The target is a YhbY family RNA-binding protein from Gammaproteobacteria: MNLTEKHKKQLRKLGHSLKPVVIIAGQGLKETVIDATNEALDAHELIKIRLRAGDRDERKQILESLTEQTAATLVGQIGFTALLFRRNRKKPKIDFAKRS

The starting binder is an antibody Fv: VH: EVQLQQSGAELVKPGASVKLSCTASGFSYHIRYKHWVKQRPEKGLEWIGRIHFYDGDEKYDPKFQDKATITADTSSNTAYLQLSSLTSEDTAVYYCAGRSGGTLEYWGQGTTLTVSS VL: DIQMTQSPASLSASVGETVTITCRASGNVFSFFAWYQQKQGKSPQLLVYNTDKRADGVPSRFSGSGSGTQYSLKINSLQPEDFGSYYCQHHFVFPRTFGGGTKLEIK

Computed backbone of the complex, before any changes:
């Protein structure tokens, strides 16, 4: 399924009230953060992360690298938080058809 | 076991366009990215770009941004590399590579492109 | 863009020797660093990722190390099948630049 702008809007709405489940702190992006993010994406498909490390440019690079390495889609970013989505094709969680 | 099968060798004239293909076989849903890599004779590897197979996001090395277009057809499990305005500098082997994580874990056999008058 | 300076460009060694290939990145890649082997006439194959993690099936004589901007691939006790070309690549940000390559030849 290709993720459309309509789907991204739905995901941002769903993600508004989510609490961060992955926090990237002072040491920046590490393999353990990648592993935690993969696990959270498999469990929930849509997750919120919090970026507490670096200046603005470093946070941008970290977010780009994290989304790329987990094969997630960045669906929204507000301040120090970002919403990531990755379909669990074996055990889908979010139903887009129900929200149209 | 995942295998990436690339289209056959191409001999084309300068100025033409060509579209190379790369099809995954086996259980390949975990291969979320397809990358293209260029290797000219006696030269190293050059990363061209990649497509996110399921959301369509494309990234390119800036030096290929006006030369290459990467597309995907999820129904046939195939990625494509289109090269335009061909010159002799485009003569190379083109590899497709797939990844499920952060690195290029799966490689196709390569497609030889020869641009000759 | 992060550029990769790989050295040496070519290296001659005998079976049984130990060799080291190095790469310098022009910016910090936070250990998201990989090495590929390409035997003549074949596709590249992943050897090492995340600096020091060997890909499945890669012999333990291959080891990666490094941090920040400096990374190395060490090959202990060279075997006949190890001769070919080696490429580094960072996998942190875009573009995912390769190093220039090292051709490892039998002495």
């Amino acid at each position: 399924m290709n993720l459309t702008e309509k789907h991204k809007k739905q995901l941002r709405k769903l993600g508004h009230s989510l609490k961060p489940v992955v926090i990237i702190a002072g040491q920046g992006l590490k393999e353990t953060v990648i592993d935690a993010t993969n696990e959270a994406l498999d469990a929930h498909e849509l997750i919120k992360i919090r970026l507490r490390a670096g200046d603005r440019d470093e946070r941008k690079q970290i977010l780009e690298s994290l989304t790329e390495q987990t094969a997630a889609t960045l669906v929204g970013q507000i301040g120090f938080t970002a919403l990531l989505f990755r379909r669990n094709r074996k055990k889908p969680k979010i139903d887009f058809a129900k929200r149209s | 076991e995942v295998q990436l099968q690339q289209s056959g060798a191409e001999l084309v004239k300068p100025g033409a366009s060509v579209k190379l293909s790369c099809t995954a076989s086996g259980f390949s849903y975990h291969i979320r990215y397809k990358h293209w890599v260029k290797q000219r004779p006696e030269k190293g590897l050059e990363w061209i770009g990649r497509i996110h197979f399921y959301d369509g996001d494309e990234k390119y090395d800036p030096k290929f941004q006006d030369k290459a277009t990467i597309t995907a057809d999820t129904s046939s499990n195939t990625a494509y590399l289109q090269l335009s305005s061909l010159t002799s500098e485009d003569t190379a082997v083109y590899y497709c590579a797939g990844r499920s994580g952060g690195t290029l874990e799966y490689w196709g056999q390569g497609t030889t492109l020869t641009v000759s008058s | 863009d992060i550029q990769m300076t790989q050295s040496p460009a070519s290296l001659s060694a005998s079976v049984g020797e130990t060799v080291t290939i190095t790469c310098r990145a022009s910016g910090n890649v936070f250990s998201f660093f990989a090495w590929y082997q390409q035997k003549q006439g074949k596709s590249p194959q992943l050897l090492v990722y995340n600096t020091d993690k060997r890909a499945d099936g890669v012999p333990s004589r291959f080891s990666g190390s490094g941090s920040g901007t400096q990374y190395s691939l060490k090959i202990n006790s060279l075997q006949p099948e190890d001769f070919g070309s080696y490429y580094c690549q960072h996998h942190f940000v875009f573009p995912r630049t390769f190093g220039g390559g090292t051709k490892l030849e039998i002495k």

The site centres on the target helix carrying Gln61, Glu64, Ser65, Glu68 and Gln69. Heavy-chain Arg50 and Arg99 and light-chain Arg96 form salt bridges with target Glu68. The light chain lies along this helix and reaches target Leu29, Glu31 and Ile34, while the heavy chain extends over target Ala71 and Thr73 toward Leu3 and the basic loop from Arg86 to Lys90.

All structures and binding effects here come from computation, not measurement. Numbering is sequential along each chain rather than following an antibody scheme. Each round mutates the best design so far, the template, and is compared with it.

## Round 1: heavy-chain 32 and 55, light-chain 92

The mutations are heavy-chain arginine 32 to isoleucine and aspartate 55 to tyrosine, plus light-chain phenylalanine 92 to lysine. Arg32 rests against target Ala71 and Arg86, Asp55 touches target Leu3 and hydrogen-bonds to Thr73, and Phe92 sits on target Ser65.

Predicted binding is greatly reduced, so the template stays. The variant cannot be placed reliably, and the loss cannot be assigned to any one mutation.

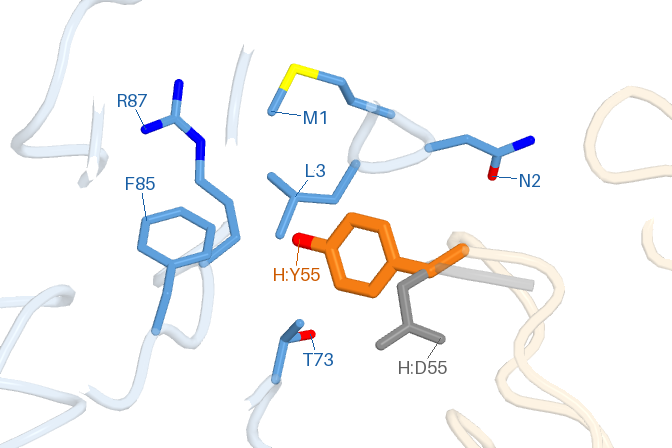
Heavy-chain aspartate 55 to tyrosine, overlaid on the earlier pose near target Leu3, Thr73 and Phe85, with the old side chain gray, the new one orange and target residues blue. In every panel, a dashed line is a polar contact in that particular model; some don't hold up in repeat predictions, and the text doesn't count them.

## Round 2: light-chain 32

Light-chain phenylalanine 32 to tyrosine adds a hydroxyl to a CDR-L1 ring nestled against target Leu29, Ile34 and Gln69.

Predicted binding is essentially unchanged, and the phenylalanine stays. Tyrosine hydrogen-bonds to the target Leu29 backbone and still touches Gln69, but no longer Ile34. The polar gain may simply offset the lost hydrophobic contact.

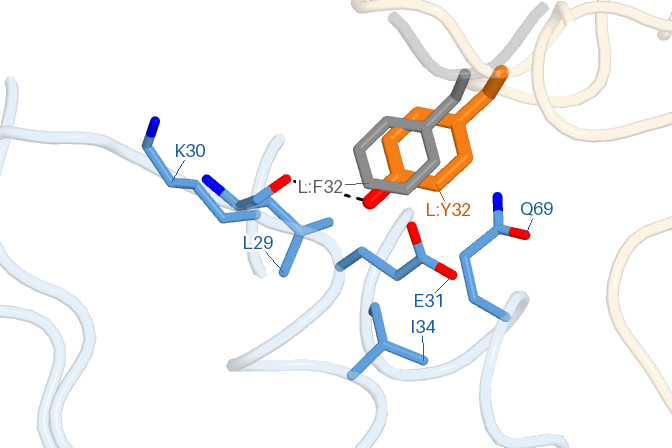
Light-chain phenylalanine 32 to tyrosine, with target Leu29, Ile34 and Gln69.

## Round 3: light-chain 91 and 93

In CDR-L3, light-chain histidine 91 goes to serine and valine 93 to leucine. His91 hydrogen-bonds to target Gln69 through both backbone and side chain, and Val93 touches target Gln61.

Computed binding holds about level, so neither is kept. Serine retains only the backbone bond, while the longer leucine spreads over target Gln61, Glu64 and Ser65. The effects could cancel, or both could be small.

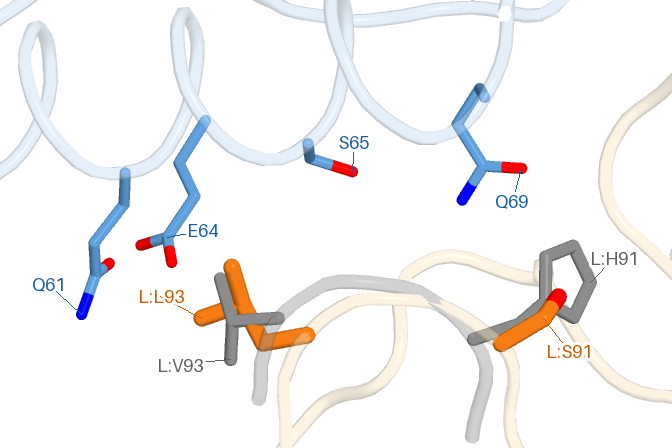
Light-chain histidine 91 to serine and valine 93 to leucine, with target Gln61, Glu64, Ser65 and Gln69.

## Round 4: light-chain 92

Light-chain phenylalanine 92 to methionine replaces the ring lying against target Ser65, at a position whose backbone also hydrogen-bonds to that serine.

The result is no real change in predicted binding, and the template stands. Methionine preserves both interactions and reaches target Gln61, suggesting that a flexible hydrophobic side chain can stand in for the ring.

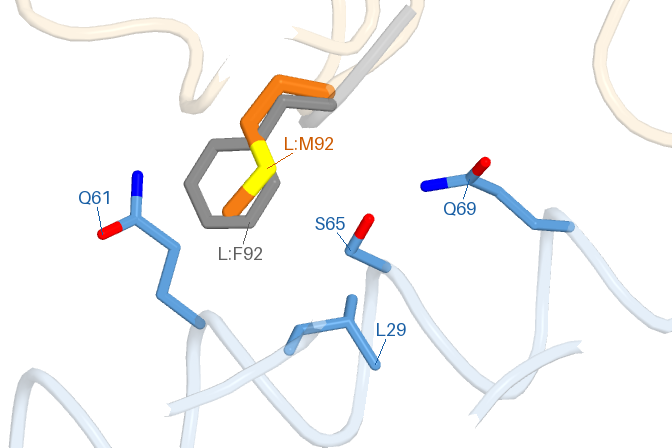
Light-chain phenylalanine 92 to methionine, with target Gln61 and Ser65.

## Round 5: light-chain 50

Light-chain asparagine 50 to aspartate alters a CDR-L2 residue that only grazes target Glu31 and Gln69.

Computed binding goes down sharply, and the mutation is dropped. No dependable pose emerges, but the two side chains are nearly the same shape, so repulsion from target Glu31 is the likely cause. Even a marginal contact can be sensitive to charge.

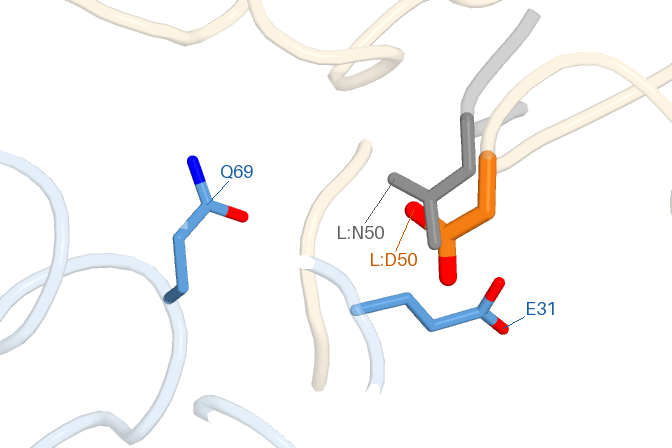
Light-chain asparagine 50 to aspartate, with target Glu31 and Gln69.

## Round 6: heavy-chain 33 and 54

Heavy-chain tyrosine 33 to arginine comes with tyrosine 54 to tryptophan. Tyr33 hydrogen-bonds to target Glu68 and touches Ala71. Tyr54 pairs its backbone with that of target Leu3 and leans on Arg89.

Predicted binding is reduced, leaving the template in place. The new contacts are uncertain. Either the added charge or the larger ring might fit poorly, and this round cannot separate them.

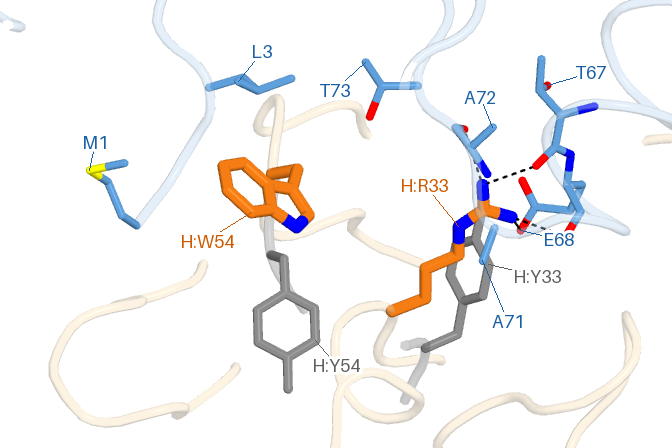
Heavy-chain tyrosine 33 to arginine and tyrosine 54 to tryptophan, with target Leu3, Glu68 and Ala71.

## Round 7: light-chain 94

Light-chain phenylalanine 94 to methionine replaces a ring lying across target Glu64 and Glu68.

Predicted binding is improved, and this becomes the template. Methionine touches only target Glu68. Elsewhere, light-chain Asn50 gains a hydrogen bond to target Glu31, and heavy-chain Tyr54 loses its backbone bond to target Leu3. A flexible side chain may fit better beside the crowded glutamate, though the contacts alone do not explain the gain.

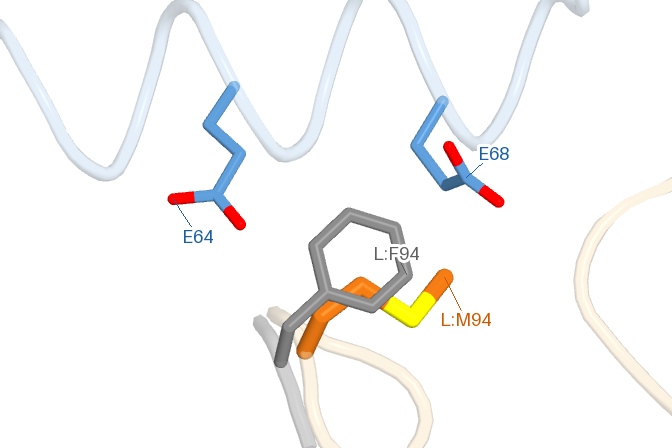
Light-chain phenylalanine 94 to methionine, with target Glu64 and Glu68.

## Round 8: heavy-chain 29 and 32

In CDR-H1, heavy-chain tyrosine 29 goes to leucine and arginine 32 to lysine. Tyr29 touches target Lys90, and Arg32 lies against target Ala71 and the like-charged Arg86.

With predicted binding about unchanged, neither is adopted. Leucine makes no lasting contact, and lysine still puts a positive charge near target Arg86. New light-chain contacts with target Glu58 and Ile62 may compensate for the heavy-chain losses.

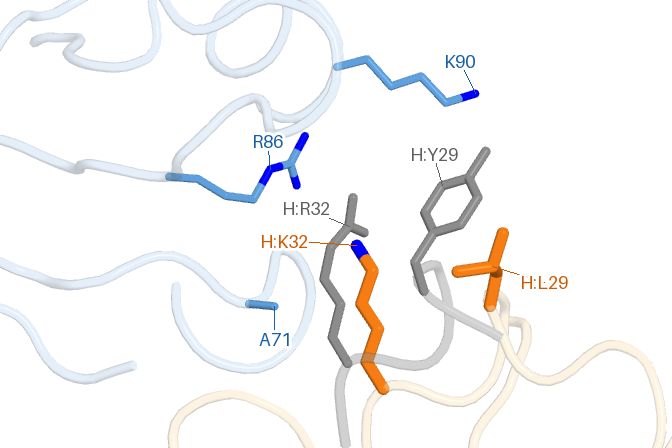
Heavy-chain tyrosine 29 to leucine and arginine 32 to lysine, with target Ala71, Arg86 and Lys90.

## Round 9: heavy-chain 29 and 52

Heavy-chain tyrosine 29 to histidine is paired with histidine 52 to asparagine. Tyr29 meets target Lys90, while His52 touches target Ala71 and hydrogen-bonds to its backbone.

Computed binding hardly moves, and the template is retained. His29 has no stable partner and Asn52 only brushes target Ala71, but the light chain gains contacts with target Gly28 and Ile62. Together with round 8, this suggests the contact with target Lys90 is dispensable.

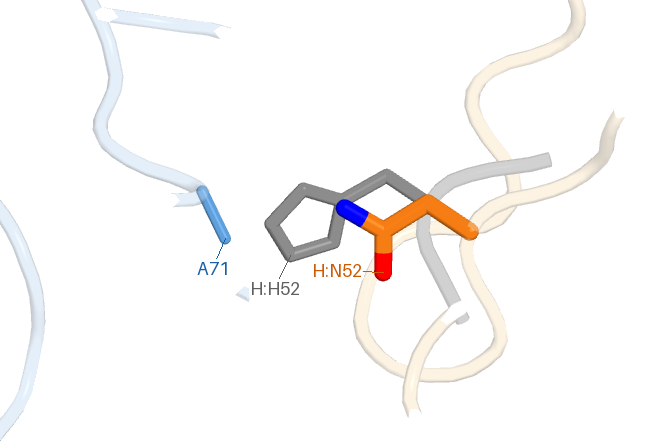
Heavy-chain histidine 52 to asparagine, with target Ala71.

## Round 10: heavy-chain 50

Heavy-chain arginine 50 to tyrosine changes a CDR-H2 residue that forms a salt bridge with target Glu68.

Predicted binding is far lower, so arginine stays. The model cannot settle on a pose. A neutral ring cannot reproduce the charge pairing, which points to this salt bridge as an anchor, although ring bulk could also matter.

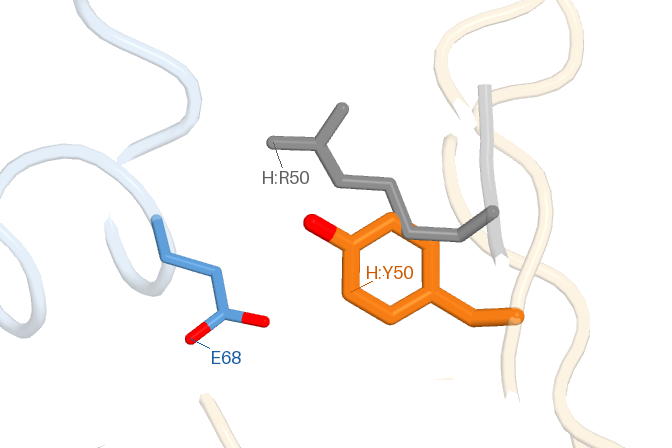
Heavy-chain arginine 50 to tyrosine, with target Glu68.

## Round 11: heavy-chain 34, 52 and 100

The heavy-chain mutations are lysine 34 to methionine, histidine 52 to tyrosine and serine 100 to lysine. Of the old residues, only His52 consistently touches the target, at Ala71.

Computed binding goes up, and all three enter the template. Tyr52 rests on target Ala71 without the backbone hydrogen bond, while Met34 and Lys100 make no persistent contact. Heavy-chain Asp55 trades target Thr73 for Met1, and heavy-chain Arg32 eases off target Ala71 and Arg86. The benefit may be indirect, through loop shape, and no single mutation can be credited.

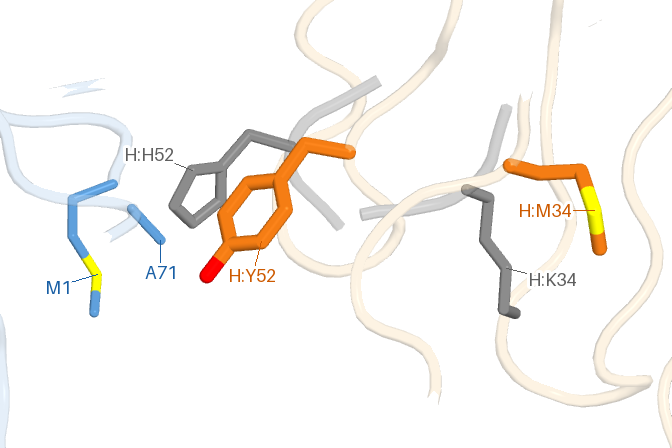
Heavy-chain histidine 52 to tyrosine and lysine 34 to methionine, with target Met1 and Ala71.

## Round 12: heavy-chain 32 and 50

Heavy-chain arginine 32 to glutamine removes a positive charge near target Arg86, and arginine 50 to lysine shortens a salt-bridge partner of target Glu68.

The pair reduces predicted binding and is discarded. Lys50 still bridges to target Glu68, and light-chain Arg96 regains its bridge, but heavy-chain Tyr33 and Arg99 fit less closely around that glutamate. Gln32 finds no regular partner. Arginine's geometry at position 50 may matter beyond its charge, though the glutamine could also be responsible.

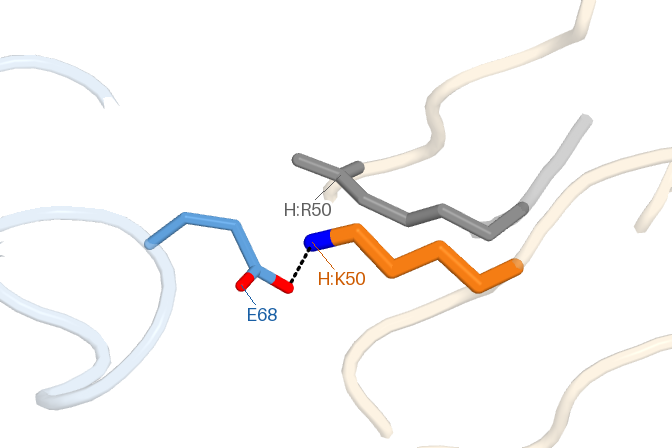
Heavy-chain arginine 50 to lysine, with target Glu68.

## Round 13: heavy-chain 99 and 100, light-chain 91

Heavy-chain arginine 99 to serine and lysine 100 to arginine join light-chain histidine 91 to leucine. Arg99 holds target Glu68 by both side chain and backbone, Lys100 has no stable contact, and His91 now only skims target Gln69.

Computed binding goes down steeply, and none is kept. The pose shifts: Ser99 is disengaged, Arg100 forms a salt bridge with target Asp35, and the Leu91 backbone bonds to target Gln69. The new pairings apparently cannot replace the hold on target Glu68.

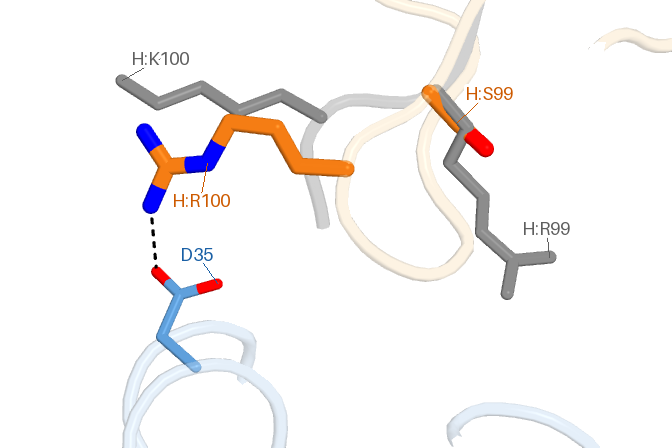
Heavy-chain arginine 99 to serine and lysine 100 to arginine, with target Asp35 and the old binder overlaid on the new pose.

## Round 14: heavy-chain 55, light-chain 28 and 92

Heavy-chain aspartate 55 to serine accompanies light-chain asparagine 28 to serine and phenylalanine 92 to tyrosine. Asp55 bonds to the target Met1 backbone, Asn28 grazes target Glu58, and Phe92 covers target Gln61, Ile62 and Ser65.

Predicted binding is much reduced, so the template holds. Ser55 just brushes target Asn2, Ser28 is disengaged, and Tyr92 keeps only target Ser65. A hydroxyl may be unwelcome near hydrophobic target Ile62, but the lost Met1 bond could contribute too.

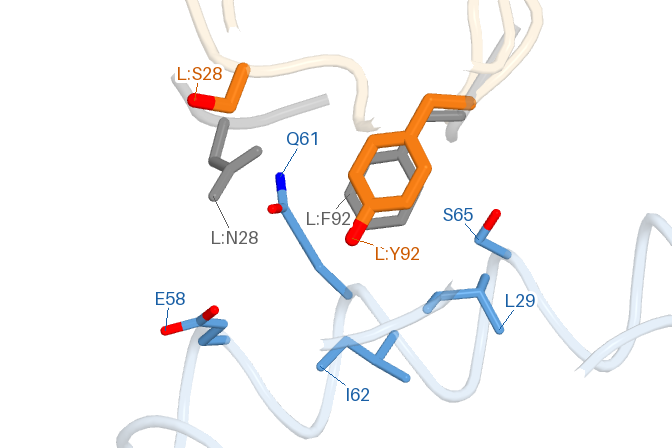
Light-chain phenylalanine 92 to tyrosine and asparagine 28 to serine, with target Glu58, Gln61, Ile62 and Ser65.

## Round 15: light-chain 92 and 93

Light-chain phenylalanine 92 goes to glutamine and valine 93 to tyrosine. Between them, the old residues cover target Gln61, Ile62, Glu64 and Ser65.

A large fall in computed binding rules the pair out, and there is no trustworthy pose to inspect. As in rounds 1 and 14, a more polar residue at light-chain 92 accompanies the loss, though never in isolation. Tyrosine may also be too bulky at 93.

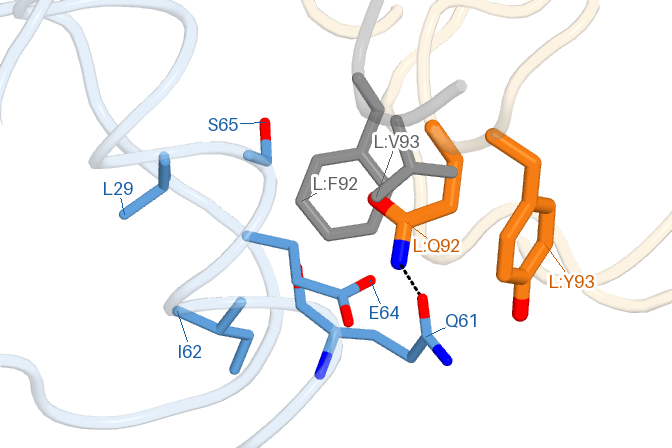
Light-chain phenylalanine 92 to glutamine and valine 93 to tyrosine, with target Gln61, Ile62, Glu64 and Ser65.

## Round 16: heavy-chain 33 and 55

Heavy-chain tyrosine 33 to aspartate comes with aspartate 55 to histidine. Tyr33 touches target Glu68 and bonds to its backbone, and Asp55 does the same with target Met1.

Predicted binding is improved, and both are kept. In a shifted pose, His55 lies against target Leu3, Phe85, Arg86 and Arg87, hydrogen-bonding to Thr73 and the backbones of Leu3 and Arg87. Asp33 scarcely reaches target Ala71, and heavy-chain Arg99 loses its salt bridge. The histidine's snug fit plausibly drives the gain, but the smaller residue at 33 may permit the shift.

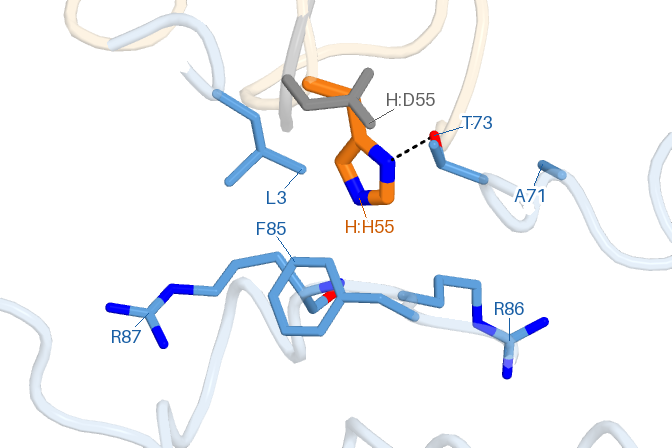
Heavy-chain aspartate 55 to histidine, with target Leu3, Thr73, Phe85 and Arg87 and the old binder overlaid on the new pose.

## The resulting design

The best design overall comes from round 16: VH: EVQLQQSGAELVKPGASVKLSCTASGFSYHIRDMHWVKQRPEKGLEWIGRIYFYHGDEKYDPKFQDKATITADTSSNTAYLQLSSLTSEDTAVYYCAGRKGGTLEYWGQGTTLTVSS VL: DIQMTQSPASLSASVGETVTITCRASGNVFSFFAWYQQKQGKSPQLLVYNTDKRADGVPSRFSGSGSGTQYSLKINSLQPEDFGSYYCQHHFVMPRTFGGGTKLEIK

It carries heavy-chain Asp33, Met34, Tyr52, His55 and Lys100, plus light-chain Met94. Its predicted binding is greatly improved over the start, and its interface is modelled with confidence.

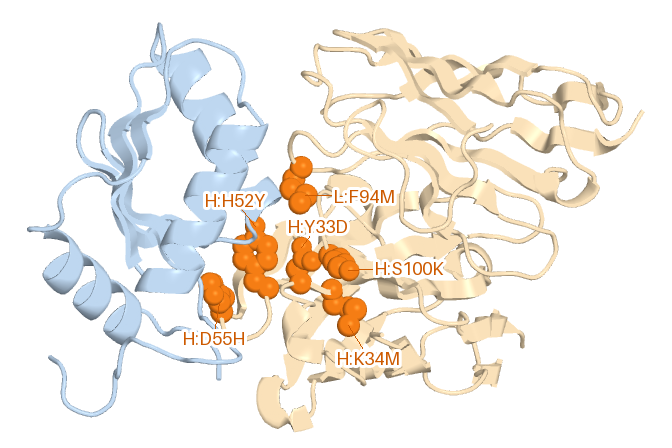
The whole final complex, with the target pale blue, the binder pale orange and side chains that differ from the start as orange spheres.

## What this target wants

The predictions favor a binder organized around target Glu68. Heavy-chain Arg50 supplies the salt bridge, heavy-chain Arg99 and light-chain Arg96 bond to the glutamate's backbone, and heavy-chain Tyr52 adds a hydrogen bond. Beside it, methionine is preferred to phenylalanine at light-chain 94, the only gain traced to a single mutation.

On one flank, they favor phenylalanine or methionine at light-chain 92 against the target helix, and accept either phenylalanine or tyrosine at light-chain 32 near target Leu29. On the other, they favor heavy-chain histidine 55, introduced with aspartate 33, combining ring contacts and hydrogen bonds among target Leu3, Thr73 and Phe85. Heavy-chain 29 appears tolerant.

They argue against a negative charge at light-chain 50 near target Glu31, and against replacing heavy-chain Arg50. With less certainty, because those mutations come in groups, they also disfavor losing heavy-chain Arg99 or putting a polar side chain at light-chain 92.